Engineer: A methionine at the very start of the target chain lies within this binding site, alongside several strand and loop residues. The target is a carbohydrate-binding protein from Actinomycetes, possibly one domain of it: MSTEVTTDEGGGQNVTGIGDGDVLRFDDVDFGATPLTQMIVRVASGAQGGESGIISVRLDSPTGPVVGDLAVASTGGWQSWRTVPGNLRATTGVHTVYVTFASGQPRDFVNLNWVTFGR

The starting binder is a nanobody: QVQLQESGGGLVQPGGSLRLSCAASGSFIYILRSGWYRQTPGNQRELVATINALGKTKYADSLKGRFTISRENAENTVYLQMNSLKPEDTAIYYCKYFVSLSRGYFSAYWGQGTQVTVSS

Here is the predicted structure of the unmutated complex.
Amino acid sequence: MSTEVTTDEGGGQNVTGIGDGDVLRFDDVDFGATPLTQMIVRVASGAQGGESGIISVRLDSPTGPVVGDLAVASTGGWQSWRTVPGNLRATTGVHTVYVTFASGQPRDFVNLNWVTFGR
Amino acid sequence: QVQLQESGGGLVQPGGSLRLSCAASGSFIYILRSGWYRQTPGNQRELVATINALGKTKYADSLKGRFTISRENAENTVYLQMNSLKPEDTAIYYCKYFVSLSRGYFSAYWGQGTQVTVSS
């Protein structure tokens, strides 16, 4: 895992080199008082040969229950960005968010630019 | 700002052992992954071993069984135990940390490298 300059709109950096068993941590994420029920990720994947995987969100523990997940496959390039929505268990308040990555194969399968939450 | 302190390299006879260590200090919240890479002249850095925040390890296939990665969380230190050393293990060994800083920022840091020489 590393960071690199993104070609995605808005600029900045994306996380690259993400494979099976990797973890990201976001501190002090405020879901607010009204429950949020959607997770949204900005991803790119140049994976070849059908490499795919699952992005999961867990609250307050990297091994806790999954509160939302979604599948990711190739987007046609490591800088070919797509916005992918998924369902999230109704969540309020401030949490540490762990984003965990799983794949059935050992190669890197996804780049992540950002994650956000909504209704 | 993160600083890495590598130690444990040096000269060793074939069949010998070395233990590399890399301590991380500075302003970071969480170590997401740490590990070791090595480089010989004229070649790219290659993976040796990594360990993530959950204790999951990955090794280069050719090194599995001879090298063991471990970490000490209280000291923010990653270790590489290298056993049964061979002349082809001669390289500069670099530690790498991937950390969470703050407010969703992440960064990778590299050590300056430590020489391991296995004399024939």
């Amino acid at each position: 895992m590393s960071t690199e300059v993104t070609t995605d709109e808005g600029g900045g950096q994306n996380v690259t080199g993400i494979g099976d068993g990797d973890v990201l941590r976001f501190d002090d994420v405020d879901f607010g008082a009204t429950p949020l029920t959607q997770m949204i990720v900005r991803v790119a994947s140049g994976a070849q040969g059908g490499e795919s995987g699952i992005i999961s969100v867990r609250l307050d523990s990297p091994t806790g229950p999954v509160v939302g997940d979604l599948a990711v496959a190739s987007t046609g390039g490591w800088q070919s960005w797509r916005t992918v929505p998924g369902n999230l268990r109704a969540t309020t308040g401030v949490h540490t968010v762990y984003v965990t990555f799983a794949s059935g194969q050992p190669r890197d399968f996804v780049n992540l630019n950002w994650v956000t939450f909504g209704r | 700002q993160v600083q890495l302190q590598e130690s444990g390299g040096g000269l060793v006879q074939p069949g010998g052992s070395l233990r590399l260590s890399c301590a991380a200090s500075g302003s970071f919240i969480y170590i997401l992954r740490s590990g070791w890479y090595r480089q010989t002249p004229g070649n790219q850095r290659e993976l040796v071993a990594t360990i993530n925040a959950l204790g999951k390890t990955k090794y280069a296939d050719s090194l599995k069984g001879r090298f063991t990665i471990s970490r000490e969380n209280a000291e923010n230190t990653v270790y590489l135990q290298m056993n049964s050393l061979k002349p082809e293990d001669t390289a500069i060994y670099y530690c790498k940390y991937f950390v969470s800083l703050s407010r969703g920022y992440f960064s990778a840091y590299w050590g300056q490298g430590t020489q391991v020489t296995v004399s024939s």

How do they meet?

Analyst: Every structure and effect on binding here is a computer prediction, with nothing measured. Of the binder's three recognition loops, CDR1 lies by target Leu24 and Arg25, CDR2 follows target Asp20 to Val23, and CDR3 covers target Met1 and Val15. This nanobody is our first template.

Engineer: What about isoleucine in place of Phe98 and threonine in place of Ser100, both in CDR3? The ring rests on target Met1, Ser2, Thr3 and Val15, while the serine grazes target Arg25 and Asp27.

Analyst: Predicted affinity decreases sharply, and no reliable pose emerges. Isoleucine may cover too little of that patch, but the two effects cannot be separated.

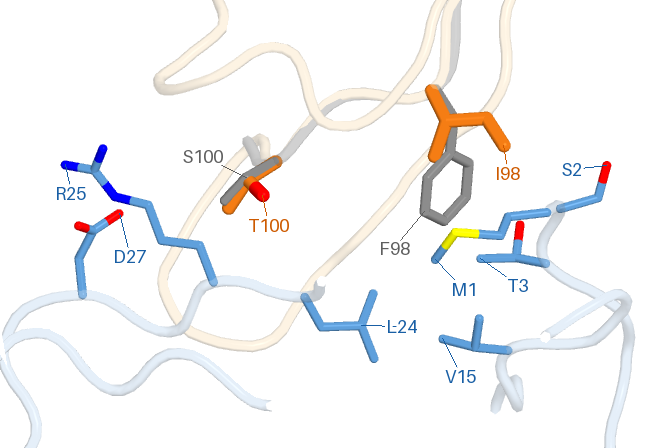
Isoleucine in place of Phe98 and threonine in place of Ser100, overlaid on the template's pose, with old side chains gray, new ones orange and target residues, including Met1 and Arg25, blue. Here and below, any dashes link polar atoms that lie close in one sampled model; the description keeps to bonds found in a majority of the models.

Engineer: And lysine in place of that lightly touching Ser100, alone?

Analyst: It is expected to be a much weaker binder. Its placement is uncertain, but a long, positive side chain may be unwelcome beside target Arg25.

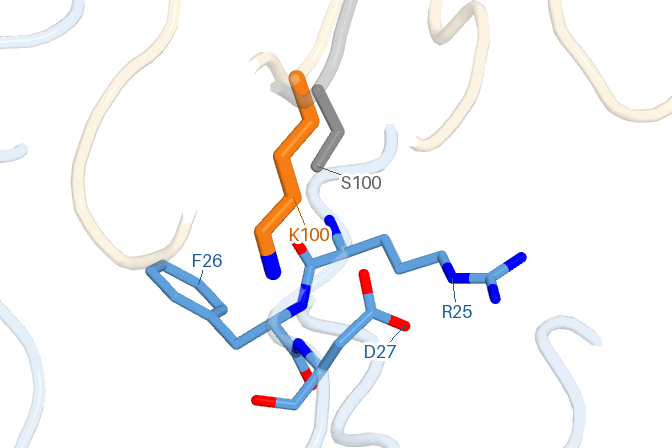
Lysine in place of Ser100, overlaid on the template's pose near target Arg25 and Asp27.

Engineer: In CDR1, what does isoleucine do in place of Leu32, which leans on target Leu24?

Analyst: It comes out behind in the prediction, without a dependable pose. The two are equal in size, so branching nearer the backbone may spoil the fit.

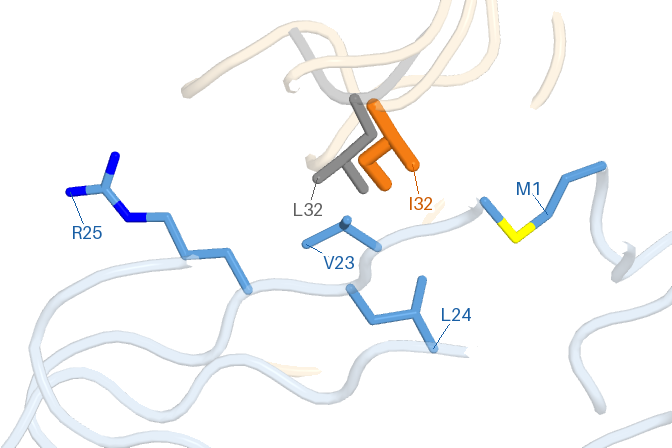
Isoleucine in place of Leu32, near target Leu24.

Engineer: Take phenylalanine in place of Tyr30, alanine in place of Ser102 and tyrosine in place of Phe106. Tyr30, in CDR1, meets target Arg25 and Tyr98. In CDR3, Ser102 has no steady partner, and Phe106 covers target Val15, Leu24 and Phe26.

Analyst: Together they are predicted to diminish binding greatly, leaving the pose unresolved. A hydroxyl on the hydrophobic patch under Phe106 is one possible cause.

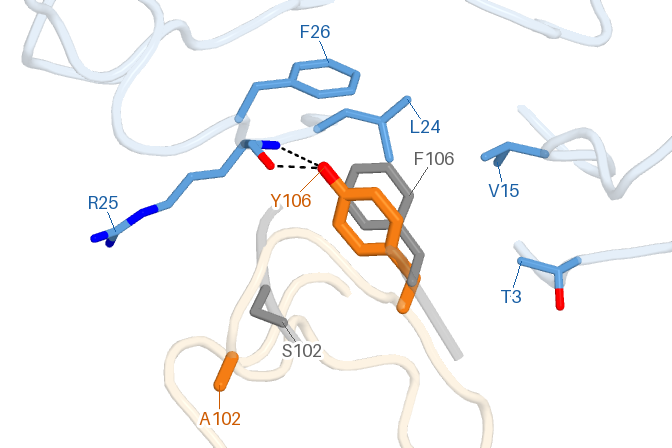
Tyrosine in place of Phe106 and alanine in place of Ser102, with target Val15, Leu24 and Phe26.

Engineer: How about tyrosine in place of both Leu32 and Arg33, with histidine in place of CDR2's Lys56? Leu32 touches target Leu24. Arg33 touches target Met1 and forms a salt bridge with Asp22. Lys56 meets target Gly21 and holds Asp20 by a salt bridge and a backbone hydrogen bond.

Analyst: That design falls far behind in the prediction. No trustworthy contacts emerge, though removing two positive charges that pair with aspartates is plausibly costly.

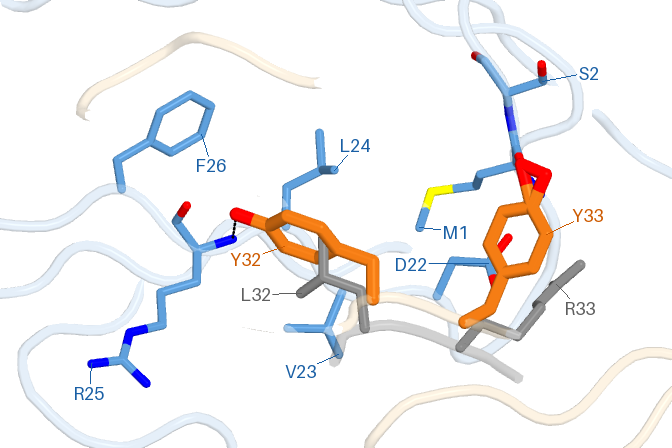
Tyrosine in place of Leu32 and Arg33, near target Met1, Asp22 and Leu24.

Engineer: Suppose phenylalanine in place of Tyr30 comes with threonine in place of Asn52 and tyrosine in place of Lys58. Tyr30 lies against target Arg25 and Tyr98, and the two CDR2 residues hydrogen-bond to the target backbone at Gly21 and Asp20, respectively.

Analyst: Predicted affinity increases, and this becomes the template. Those contacts persist, while Thr52 adds packing against target Gly21 and Tyr58 against target Pro106. Binder Ile29, Ala53 and Lys56 gain packing with target Arg25, Val23 and Asp20, respectively, though contacts with target Pro62 and Ser2 are lost. Extra packing around preserved hydrogen bonds may explain the gain, but no single mutation can take credit.

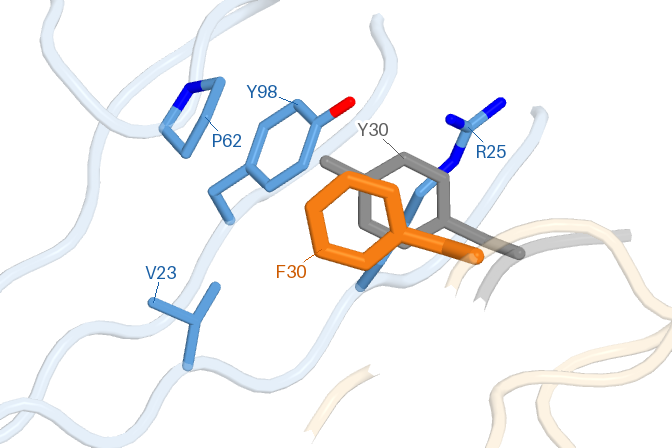
Phenylalanine in place of Tyr30, near target Arg25 and Tyr98.

Engineer: What follows from threonine in place of Ile29, glycine in place of Ala53 and tyrosine in place of Phe98? On the target, Ile29 touches Arg25 and Asp27, Ala53 touches Val23, and Phe98 covers the Met1 patch.

Analyst: A far weaker binder is expected, with no convincing pose. Each mutation removes nonpolar surface or adds polarity, which may loosen packing across all three loops.

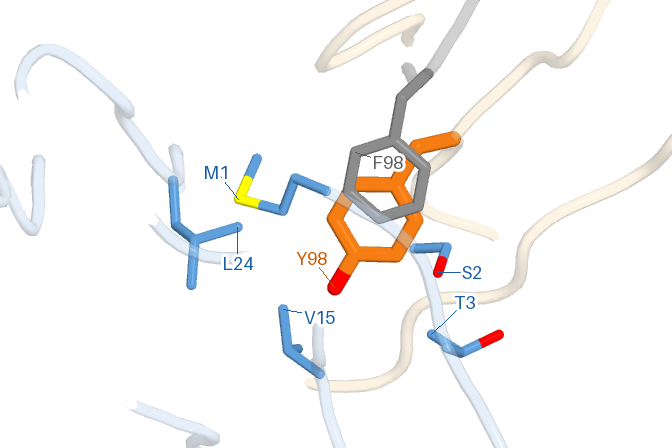
Tyrosine in place of binder Phe98, near target Met1, Thr3 and Val15.

Engineer: Consider leucine in place of Phe30, arginine in place of Tyr58 and tyrosine in place of Phe106. On the target, these rings meet Arg25 and Tyr98, Asp20 and Pro106, and the Leu24 patch, respectively.

Analyst: Predicted affinity decreases steeply. The pose is unsettled, so losing two rings and making another more polar are only candidate explanations.

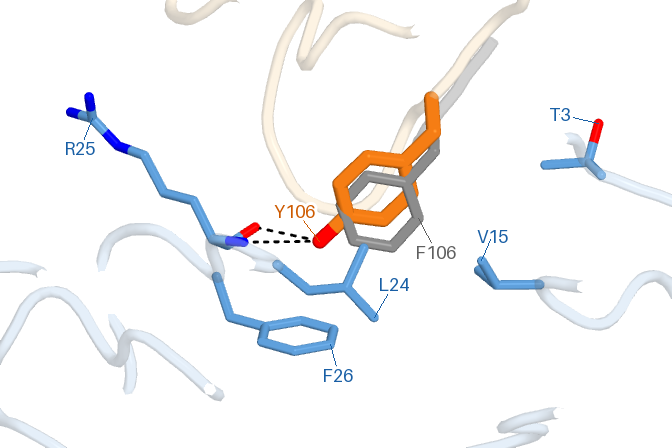
Tyrosine in place of Phe106, near target Val15, Leu24 and Phe26.

Engineer: What of isoleucine in place of Leu32, asparagine in place of Thr52 and lysine in place of Tyr58? The current residues contact target Leu24, Gly21, and Asp20 with Pro106, respectively.

Analyst: This comes out far behind in the prediction and lacks a reliable pose. It probably gives up the added CDR2 packing while repeating a mutation that was unfavorable alone.

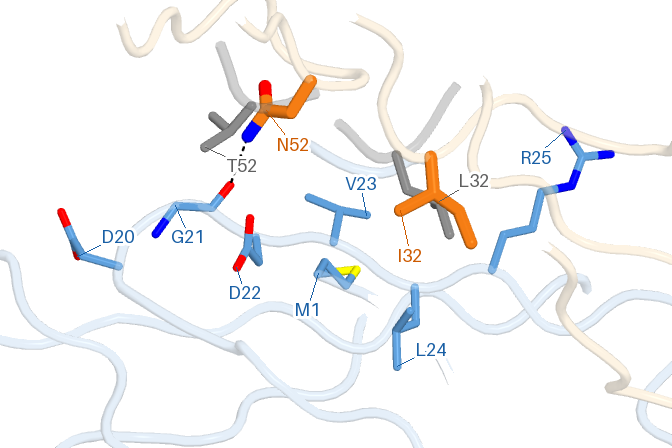
Isoleucine in place of Leu32 and asparagine in place of Thr52, near target Gly21 and Leu24.

Engineer: And glutamate in place of Ala108, a CDR3 residue that just brushes target Ser2?

Analyst: That is predicted to boost binding, and it joins the template. Glu108 only skims target Ser2 and Thr3, while binder Arg33 regains packing against target Met1. A polar side chain may suit this edge, though such light contacts explain little.

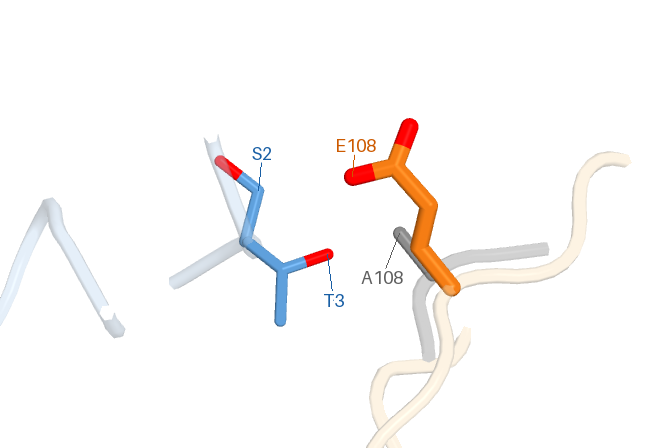
Glutamate in place of Ala108, near target Ser2 and Thr3.

Engineer: What does tyrosine in place of Phe106 do by itself, where the ring covers target Val15, Leu24 and Phe26?

Analyst: It is predicted to diminish binding greatly. The tyrosine trades target Phe26 for Thr3 and hydrogen-bonds to the backbone of target Arg25. Binder Ser100 loses the bond it makes to that backbone in the template, Phe98 loses target Val15, and Ile29 loses target Asp27. Accommodating the hydroxyl seems to disturb the surrounding contacts.

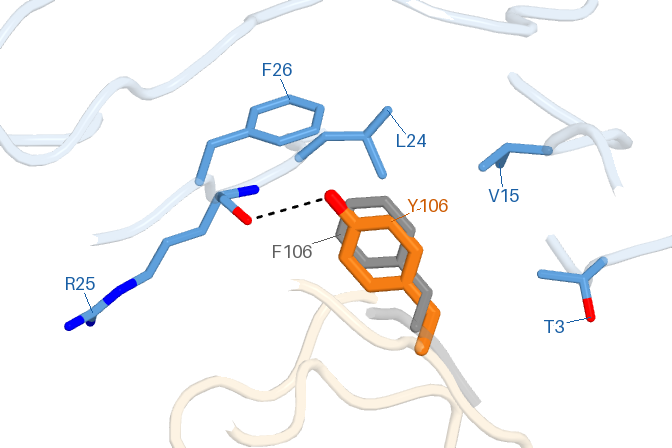
Tyrosine in place of Phe106, with target Thr3, Arg25 and Phe26.

Engineer: How about aspartate in place of Gly55 in CDR2 and alanine in place of Ser102 in CDR3? Neither has a lasting target contact.

Analyst: The pair is expected to make a stronger binder, and both enter the template. Neither new residue touches the target steadily, so the contacts do not explain the gain.

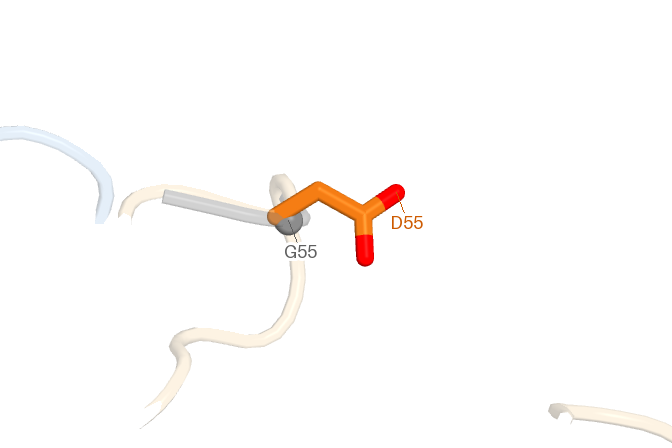
Aspartate in place of Gly55, with no target residue close enough to be drawn.

Engineer: On this template, how does tyrosine fare in place of Phe106, over the same hydrophobic patch?

Analyst: Predicted affinity decreases. Tyrosine again bonds to the backbone of target Arg25 and leaves Phe26, and the same three surrounding contacts disappear. The new hydrogen bond apparently does not repay what it displaces.

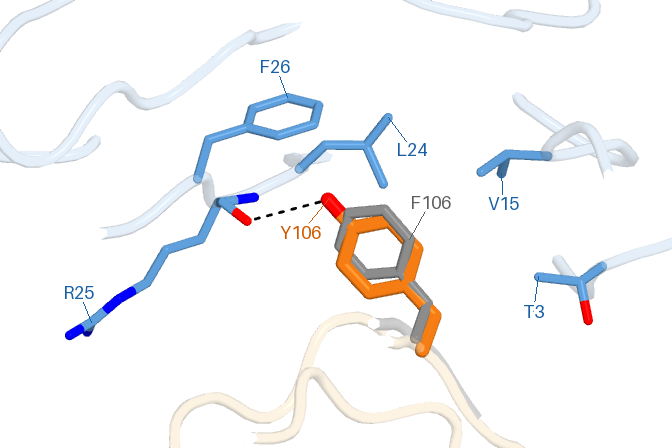
Tyrosine in place of Phe106, beside target Val15, Arg25 and Phe26.

Engineer: Take valine in place of Ile31 and glutamine in place of Ser100. Ile31, in CDR1, has no steady partner, while Ser100 bonds to the backbone of target Arg25.

Analyst: That design lands far behind in the prediction. Glutamine keeps the bond and binder Phe106 gains target Thr3, but Ile29 loses target Arg25 and Asp27, and Lys96 loses its bond to the backbone of target Met1. The longer side chain may shift the loops, though valine could contribute.

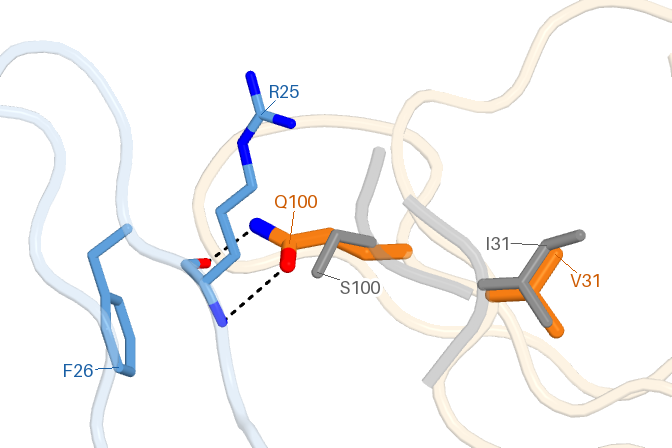
Glutamine in place of Ser100 and valine in place of Ile31, with target Arg25 and Phe26.

Engineer: What about valine alone in place of Phe98, which spans target Met1, Ser2, Thr3 and Val15?

Analyst: A much weaker binder is expected. Valine hardly reaches target Met1, binder Arg33 and Lys96 lose that residue, and Ser100 loses its hydrogen bond. Other binder residues gain packing against target Met1, Pro62 and Thr100, but that seems no substitute for the broad ring.

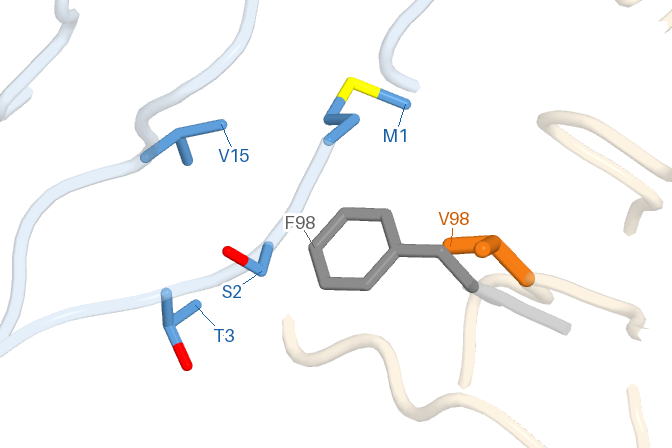
Valine in place of Phe98, near target Met1, Ser2, Thr3 and Val15.

Engineer: Suppose we combine valine in place of Ile31, glutamine in place of Ser100 and tyrosine in place of Phe106. Ile31 has no steady contact, Ser100 bonds to target Arg25, and Phe106 covers the target's Leu24 patch.

Analyst: This is predicted to diminish binding. Glutamine holds the backbone bond, while tyrosine makes none and trades target Phe26 for Thr3. Binder Leu54 gains contacts, but Ile29, Lys96 and Phe98 each lose one, which may account for the decline. It is milder than with valine and glutamine alone, so these effects do not simply add.

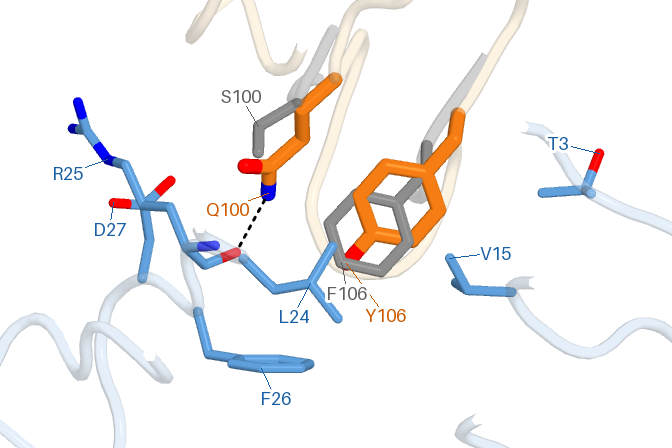
Tyrosine in place of Phe106 and glutamine in place of Ser100, near target Leu24, Arg25 and Phe26.

Engineer: And glutamine in place of Ser100 with glycine in place of Arg103? The serine has its bond to target Arg25, and the CDR3 arginine has no stable contact.

Analyst: It comes out behind in the prediction. Glutamine keeps that bond, packs against target Arg25 and bonds to Asp27, but binder Ile29 loses both of those partners. Glutamine may crowd it out, or glycine may loosen the loop.

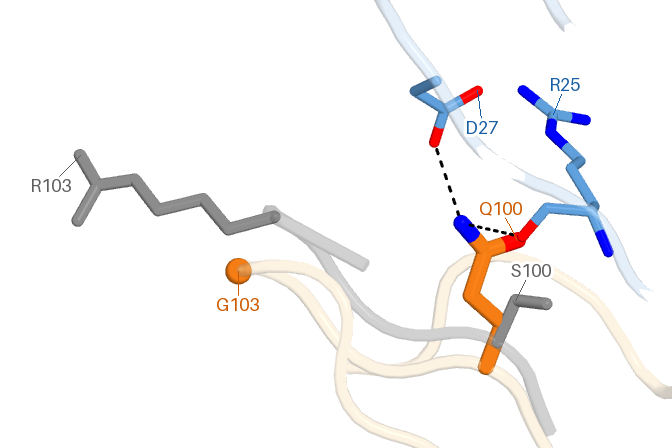
Glutamine in place of Ser100 and glycine in place of Arg103, with target Arg25 and Asp27.

Engineer: What happens with leucine in place of Thr52? The threonine bonds to the backbone of target Gly21 and nestles against Gly21 and Asp22.

Analyst: Predicted affinity decreases sharply, with no dependable pose. Leucine is bulkier and has no hydrogen-bonding group on its side chain, whereas both threonine and asparagine can pair with that backbone, which may explain the loss.

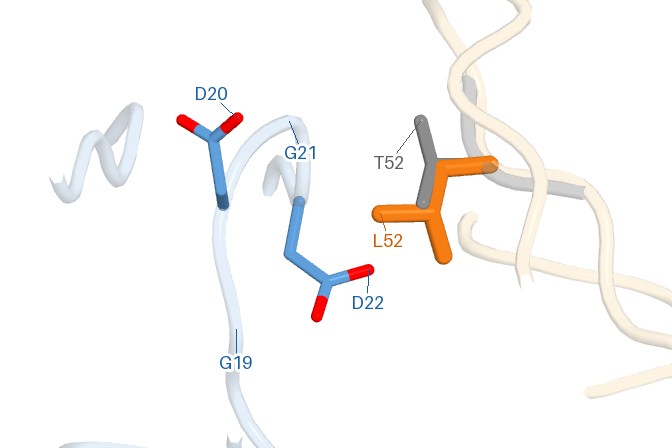
Leucine in place of Thr52, overlaid on the template's pose near target Gly21 and Asp22.

Engineer: Which design is best overall?

Analyst: The one with phenylalanine in place of Tyr30, threonine in place of Asn52, aspartate in place of Gly55, tyrosine in place of Lys58, alanine in place of Ser102 and glutamate in place of Ala108. It comes out far ahead of the start in the prediction, with a confidently modelled interface: QVQLQESGGGLVQPGGSLRLSCAASGSFIFILRSGWYRQTPGNQRELVATITALDKTYYADSLKGRFTISRENAENTVYLQMNSLKPEDTAIYYCKYFVSLARGYFSEYWGQGTQVTVSS

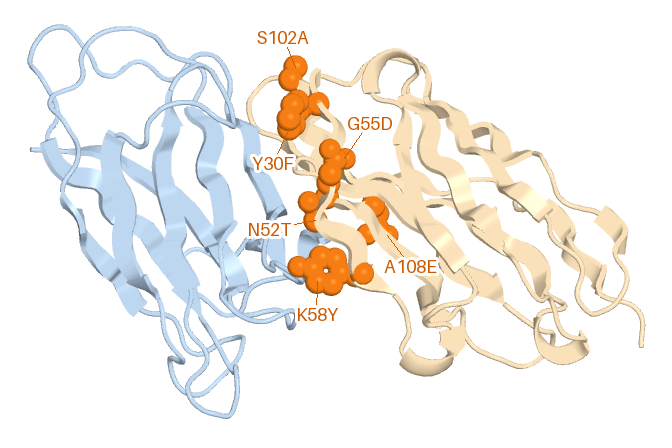
The whole final complex, with the target pale blue, the binder pale orange and side chains that differ from the start as orange spheres.

Engineer: So what does this target want from a binder?

Analyst: The predictions favor a hydrophobic center, with binder Phe98 over target Met1 to Thr3 and Val15, Phe106 over target Val15, Leu24 and Phe26, and Leu32 against target Leu24. Beside it, binder Ile29 and Phe30 pack against target Arg25.

Around that center, they favor small polar side chains that reach the target backbone, Thr52 at target Gly21 and Ser100 at target Arg25. The best design also keeps positive Arg33 and Lys56 opposite target Asp22 and Asp20, and sets Tyr58 against target Pro106, though those positions change only in combinations. Glu108 and the pair of Asp55 and Ala102 are favored for less clear reasons.

The predictions argue against shrinking binder Phe98, adding a hydroxyl to Phe106, moving the branch of Leu32, or putting bulky side chains at positions 52 and 100. They also suggest that a new hydrogen bond is a poor trade here when it costs the neighboring contacts.